Interviewer: The target is a MOSC domain-containing protein from Rhodobacterales: MTARLAEIWRYPIKSHGRERLAGVVLEAGQALPGDRQWALALDGAEAEAGHWAACSNFSRTSRNPQLAPFWAETGAGDAVTLRHAKLGEASFHMDDPADQARLLDWVAPLRPEGQPAATRVLKLEGRGYTDSDFASVTLCNRASHAAVEQQLGQKISPLRWRGNLWVEGLEPWAEWEWVGRDIRLGKALLRGVERTDRCPATMANPETGARDVPTVMALKEGWGHKDFSIRCEVIEGGEITEGCEVTPA

The starting nanobody, numbered sequentially, is: QVKLEESGGGLVQAGGSLRLSCAASERFSPGVSPAWFRQAPGAEREFVAVIQWRRGTTYYADSVKGRFTISRDNAKVTVYLQMNNLKREDTAVYFCAVDLTDDDPTDPEWYFYWGQGTQVTVSS

Folding the sequences together gives this model.
Amino acid sequence: MTARLAEIWRYPIKSHGRERLAGVVLEAGQALPGDRQWALALDGAEAEAGHWAACSNFSRTSRNPQLAPFWAETGAGDAVTLRHAKLGEASFHMDDPADQARLLDWVAPLRPEGQPAATRVLKLEGRGYTDSDFASVTLCNRASHAAVEQQLGQKISPLRWRGNLWVEGLEPWAEWEWVGRDIRLGKALLRGVERTDRCPATMANPETGARDVPTVMALKEGWGHKDFSIRCEVIEGGEITEGCEVTPA
Amino acid sequence: QVKLEESGGGLVQAGGSLRLSCAASERFSPGVSPAWFRQAPGAEREFVAVIQWRRGTTYYADSVKGRFTISRDNAKVTVYLQMNNLKREDTAVYFCAVDLTDDDPTDPEWYFYWGQGTQVTVSS
């Protein structure tokens, strides 16, 4: 069976939304274009625009599962439209300081009691505020997701993993063999760098915001680790589209 | 699915004692470590104490060391928190939580199973 790219996902604002793409042009040394380009820095955080910082500086789903149900849609000129069942729909010009302030106020009702407020909107082009300290694109295997569902004894949304690229046509966990190897993906060439260790954010339901599935415990009980997906670097840029072939190089 | 039910909270004068209980609906696997957390009004949930279910090894937050004791009863599948010499600062909702604890046991975000909480109020 030939492996193929089934889904492409972008997360324009860290932890605040997701959007599906039919295709995208990857660039060498960069994250997926626009991926986590924006993040909401917590009060007292030492993060700065233009510089990567660890996830502890930002509003994030692992500490606030109510962020999980956000959807995003990017538009022209850094416009982002967000949708959330509890807040409705709103659009923001993300480079506009007034809209940045409006966004911070608009999401504030979701903040759990006692947690610091988000007070700044930060921008990092190209590599984005990815969880990894290098510019990464995450690659997920649908068969590995199905194996986690079997371990849990229930179907769960693959959106919990917040991955960029979904591949079908592999055996479960076959992507582990791609760490340290090059992967041809459409017109692009990626290199597997490391497995993605998962955090409690994956326990949050992307429809309801409830922590309702013990994903991390299922990984540990089934396989003795907490890894799902691999982080890749883009070695050669190029267009990728849903349905394109995925092969080790 | 593990259900956790806390009991034993209430109103107590400073210097007094309370014993909290957390009963589980199912036996714990050996690798779990039940813990107590607490949350005061306007604050984040904070770690209080943890006990490794198999070995009985315990660990406490600095603010409660020497005053609180976590223990377990394997037959009843119950975790206890004995709280002595209570202070006004101990006023909070106390939560029982359970997870596989090969990660940071003091960080509440790693715990999946939680009880509903029991209120402890310490008056002067």

Designer: Every structure and binding change here is a model's prediction, not a measurement.

Interviewer: The binder's D99, in CDR3, rests against M217 on a target helix. Does D99E weaken the interaction?

Designer: Yes, the predicted interaction weakens. E99 finds no stable partner, and the binder's L100, D103 and Y113 lose contacts with target K220 or M217. The extra methylene probably unsettles the loop.

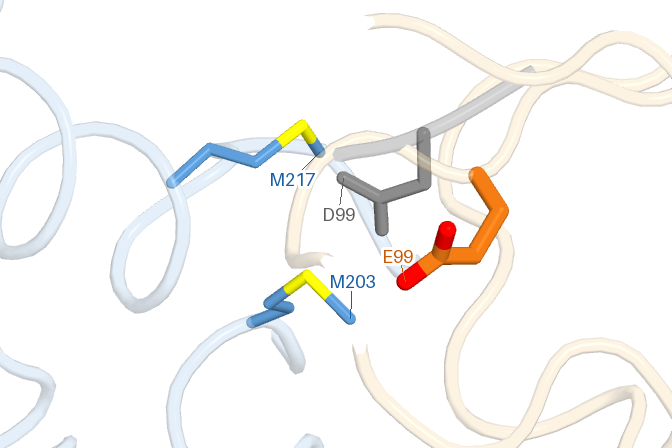
D99E near target M203 and M217, with the old side chain gray, the new one orange and target residues blue. Here and below, any dashes link polar atoms that lie close in one sampled model; a bond that most other predictions lack is treated as absent in the text.

Interviewer: Also in CDR3, E109 pairs with target R63 and touches S62, P200 and R211, while F112 lies against target M203 and R211 through P214. True or false: D99T/E109N/F112I makes a weaker binder.

Designer: True, predicted binding is far weaker. The model cannot place this mutant reliably, so contacts offer no explanation.

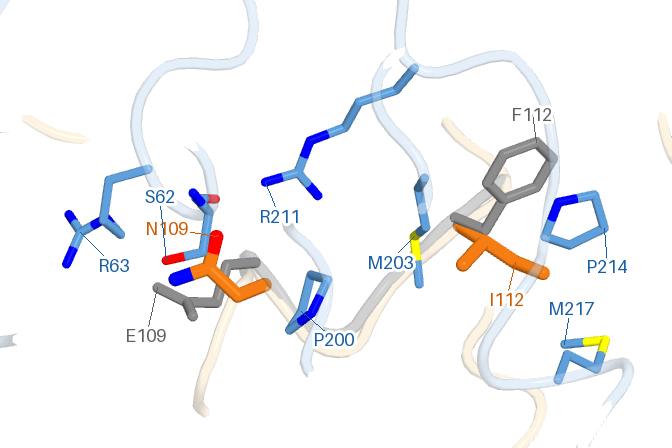
E109N and F112I overlaid on the earlier pose, near target R63, P200, M203 and P214.

Interviewer: The binder's W110 sits against target C199, P200 and K226. Is W110D/F112W tolerated without loss of affinity?

Designer: No, much of the predicted affinity is lost, and the pose is uncertain. Swapping one buried-looking ring for a charge and enlarging another could each spoil the packing.

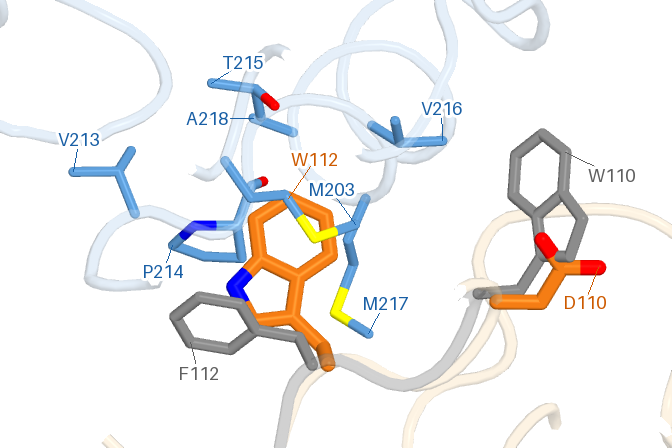
W110D and F112W overlaid on the earlier pose, near target M203, V213, P214 and M217.

Interviewer: Is D99H/E109W/F112P, at those positions facing target M217, R63 and M203, something I'd regret ordering?

Designer: Probably; modelled binding gets much worse, with no dependable pose. Proline may distort the loop, but these mutations can't be judged separately.

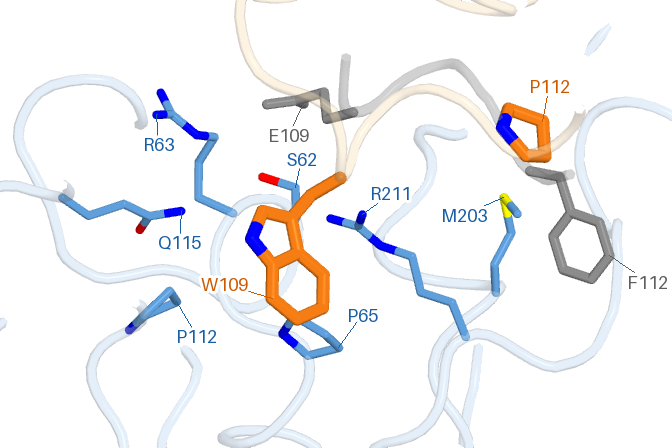
E109W and F112P near target S62, R63, M203 and R211.

Interviewer: The binder's R55 in CDR2, and T101 and P108 in CDR3, have no lasting target contacts. Does R55D/T101V/P108D weaken the interaction?

Designer: No, the predicted interaction tightens, and this becomes the working design. D108 takes over the salt bridge to target R63 from E109. V101 grazes target K220, D55 touches nothing consistently, and framework Q39 gains a hydrogen bond to target E113's backbone. The new charge pair may help, though no mutation is isolated.

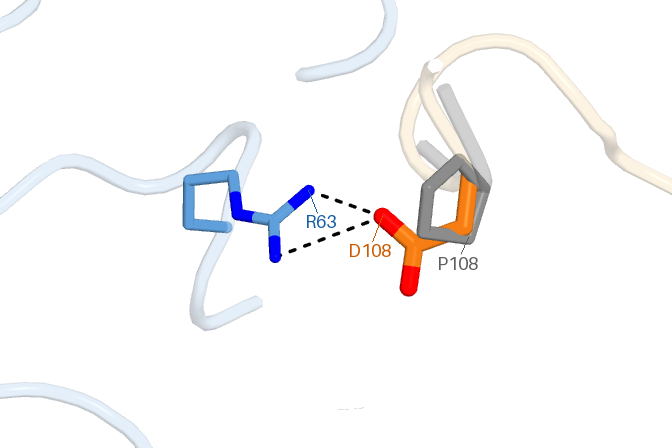
P108D beside target R63.

Interviewer: In CDR3, Y111 just brushes target R211, and F112 covers target M203 and D212 through P214. True or false: Y111W/F112M makes a weaker binder.

Designer: True, it is predicted to be much weaker. Without a trustworthy pose, I can't tell whether the added bulk or the lost ring matters more.

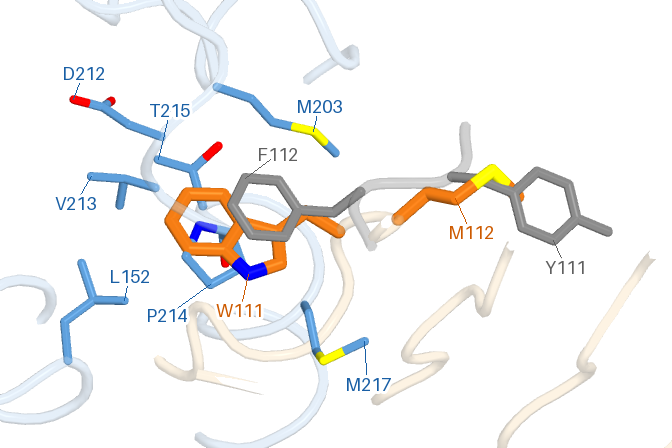
Y111W and F112M overlaid on the earlier pose, near target M203, D212, V213 and P214.

Interviewer: The binder's L100 touches target M217 and E221, with a backbone hydrogen bond to K220. D108 pairs with target R63, and E109 contacts S62, R63, P200 and R211. Is L100S/D108G/E109D tolerated?

Designer: No, predicted affinity drops sharply. S100 scarcely reaches target K220, and G108 has no partner. D109 forms salt bridges with target R63 and R211, but these apparently can't offset what is lost.

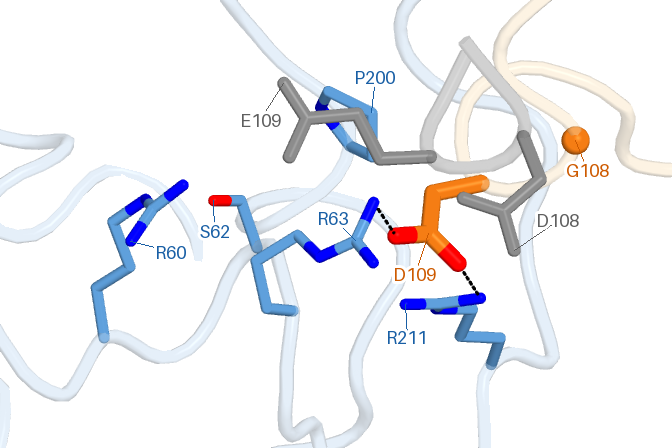
D108G and E109D near target S62, R63, P200 and R211.

Interviewer: Would I regret ordering L100I alone, changing that leucine against the target helix?

Designer: Not really; predicted binding is about the same, and the working design stays. I100 keeps only the contact with target M217, and the binder's Q39 loses its hydrogen bond. A similar hydrophobic side chain seems sufficient.

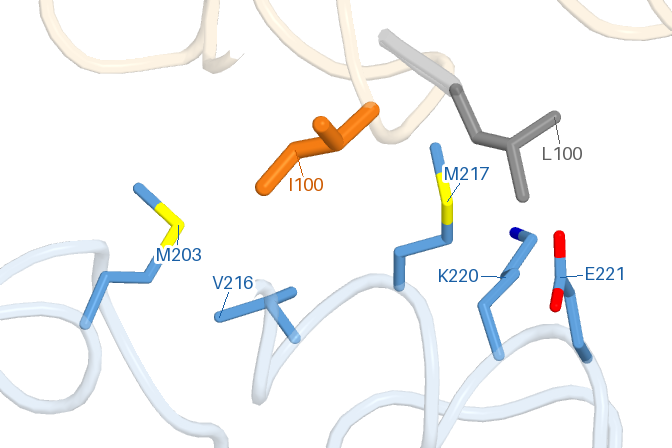
L100I near target M217, K220 and E221.

Interviewer: Back to D99 on target M217 and F112 on the M203 patch. Does D99W/F112M weaken the interaction?

Designer: Yes, it weakens in the prediction. W99 makes no steady contact, and M112 lies along target R211 through P214 but misses M203. The binder's L100 and E109 lose backbone hydrogen bonds, and W110 leaves target K226. Either mutation could be shifting the loop.

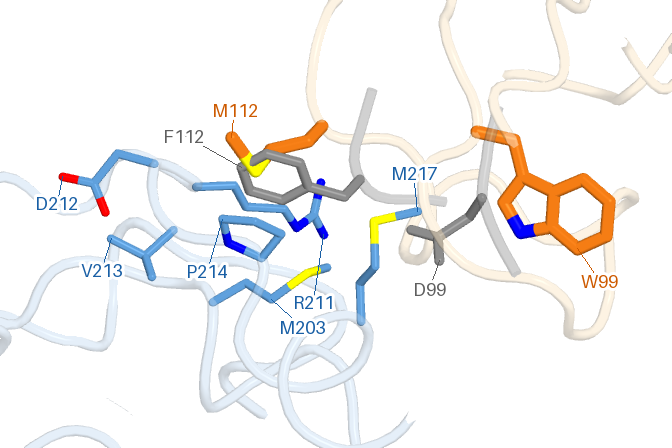
D99W and F112M near target M203, P214 and M217.

Interviewer: True or false: L100A, shortening the side chain against target M217 and E221, makes a weaker binder.

Designer: True, computed binding is weaker. A100 hardly reaches target M217, and probably gives up hydrophobic contact with nothing to replace it.

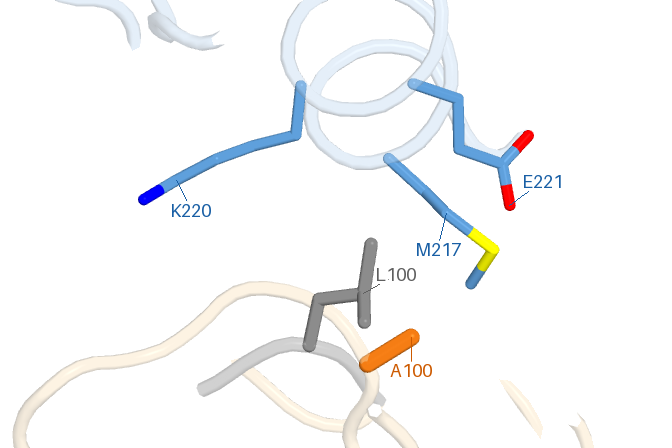
L100A near target M217, K220 and E221.

Interviewer: Is L100P tolerated at that same helix contact?

Designer: Yes, with predicted affinity essentially unchanged, so the working design keeps leucine. P100 has no steady target contact, but neighboring V101 now settles against target V216 and K220. That may supply the compensation alanine lacks.

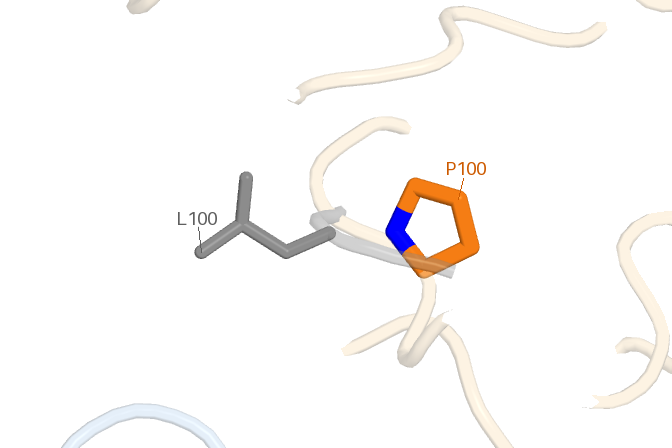
L100P with the old binder overlaid on the new pose, and no target residue close enough to draw.

Interviewer: Would I regret ordering F112I alone, replacing the ring against target M203 and D212 through P214?

Designer: Probably; predicted binding gets far worse. I112 keeps those partners and adds target R211, but the surroundings change. The binder's L100 and D102 lose their bonds to target K220, E109 loses its hydrogen bond to S62, and framework R45 approaches the like-charged target R211. The flat ring may seat the loop in a way a branched side chain cannot.

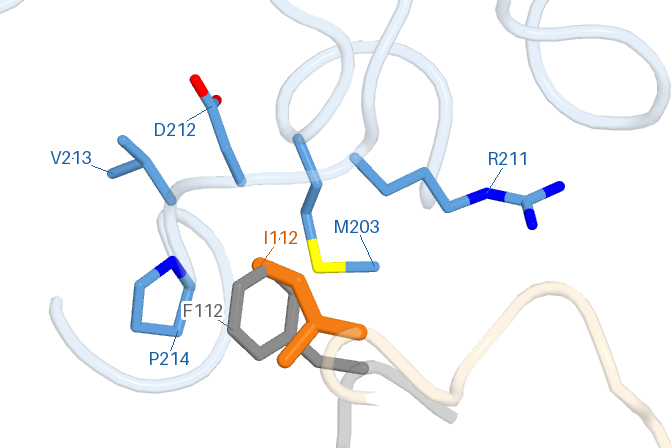
F112I near target M203 and R211 through P214.

Interviewer: D103, in CDR3, forms a salt bridge with target K226. Does D103E weaken the interaction?

Designer: No, the modelled interaction tightens, making this the working design. E103 lies against target K226 and pairs with both it and K220. The longer side chain probably lets one carboxylate reach both lysines.

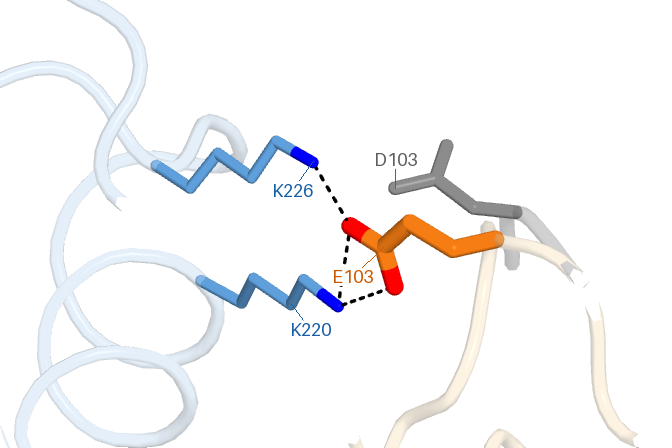
D103E with target K220 and K226.

Interviewer: P34, in CDR1, has no steady target contact. E109 touches target R63 and P200 and hydrogen-bonds to S62 and, through backbone, R211. True or false: P34M/E109M makes a weaker binder.

Designer: False, it is predicted to bind more strongly, and both mutations are kept. M109 loses the S62 bond but retains the others, while M34 stays off the target. With D108 already pairing with target R63, a nonpolar chain may suit position 109, though M34 could contribute indirectly.

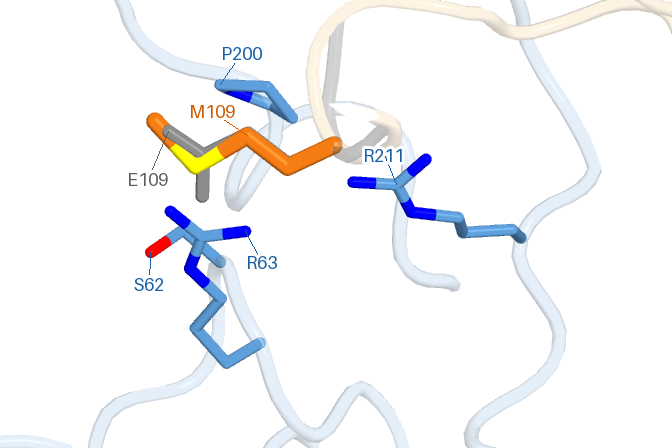
E109M near target S62, R63, P200 and R211.

Interviewer: Which design comes out best?

Designer: The one carrying P34M/R55D/T101V/D103E/P108D/E109M, with a confident pose and far better predicted binding than the start: QVKLEESGGGLVQAGGSLRLSCAASERFSPGVSMAWFRQAPGAEREFVAVIQWRDGTTYYADSVKGRFTISRDNAKVTVYLQMNNLKREDTAVYFCAVDLVDEDPTDDMWYFYWGQGTQVTVSS

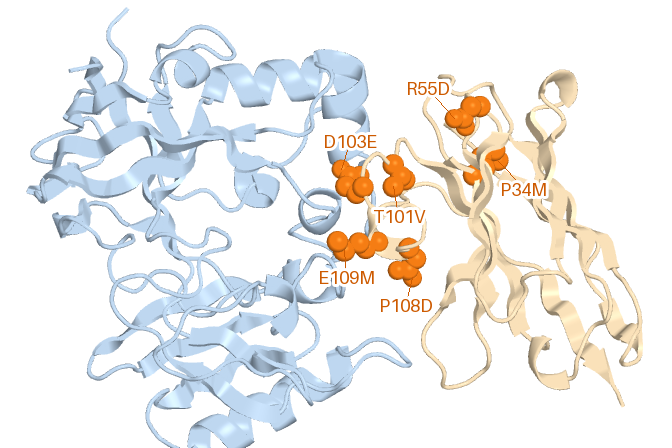
The final complex, with the target pale blue, the binder pale orange and mutated side chains as orange spheres.

Interviewer: What does this target want from a binder?

Designer: The predictions favor a CDR3 with a hydrophobic center and acidic edges. They favor keeping F112 against target M203 and R211 through P214, W110 on target C199 and P200, and D99 and Y113 by target M217. Leucine or isoleucine suits binder position 100, with proline also tolerated, and methionine fits at 109. At the edges, the binder's D102 and E103 meet the target's K220/K226 pair, while D107 and D108 meet target R63.

The predictions argue against lengthening D99, trimming L100 to alanine and replacing F112. Every mutant lacking that phenylalanine fares worse, though only F112I tests its loss alone.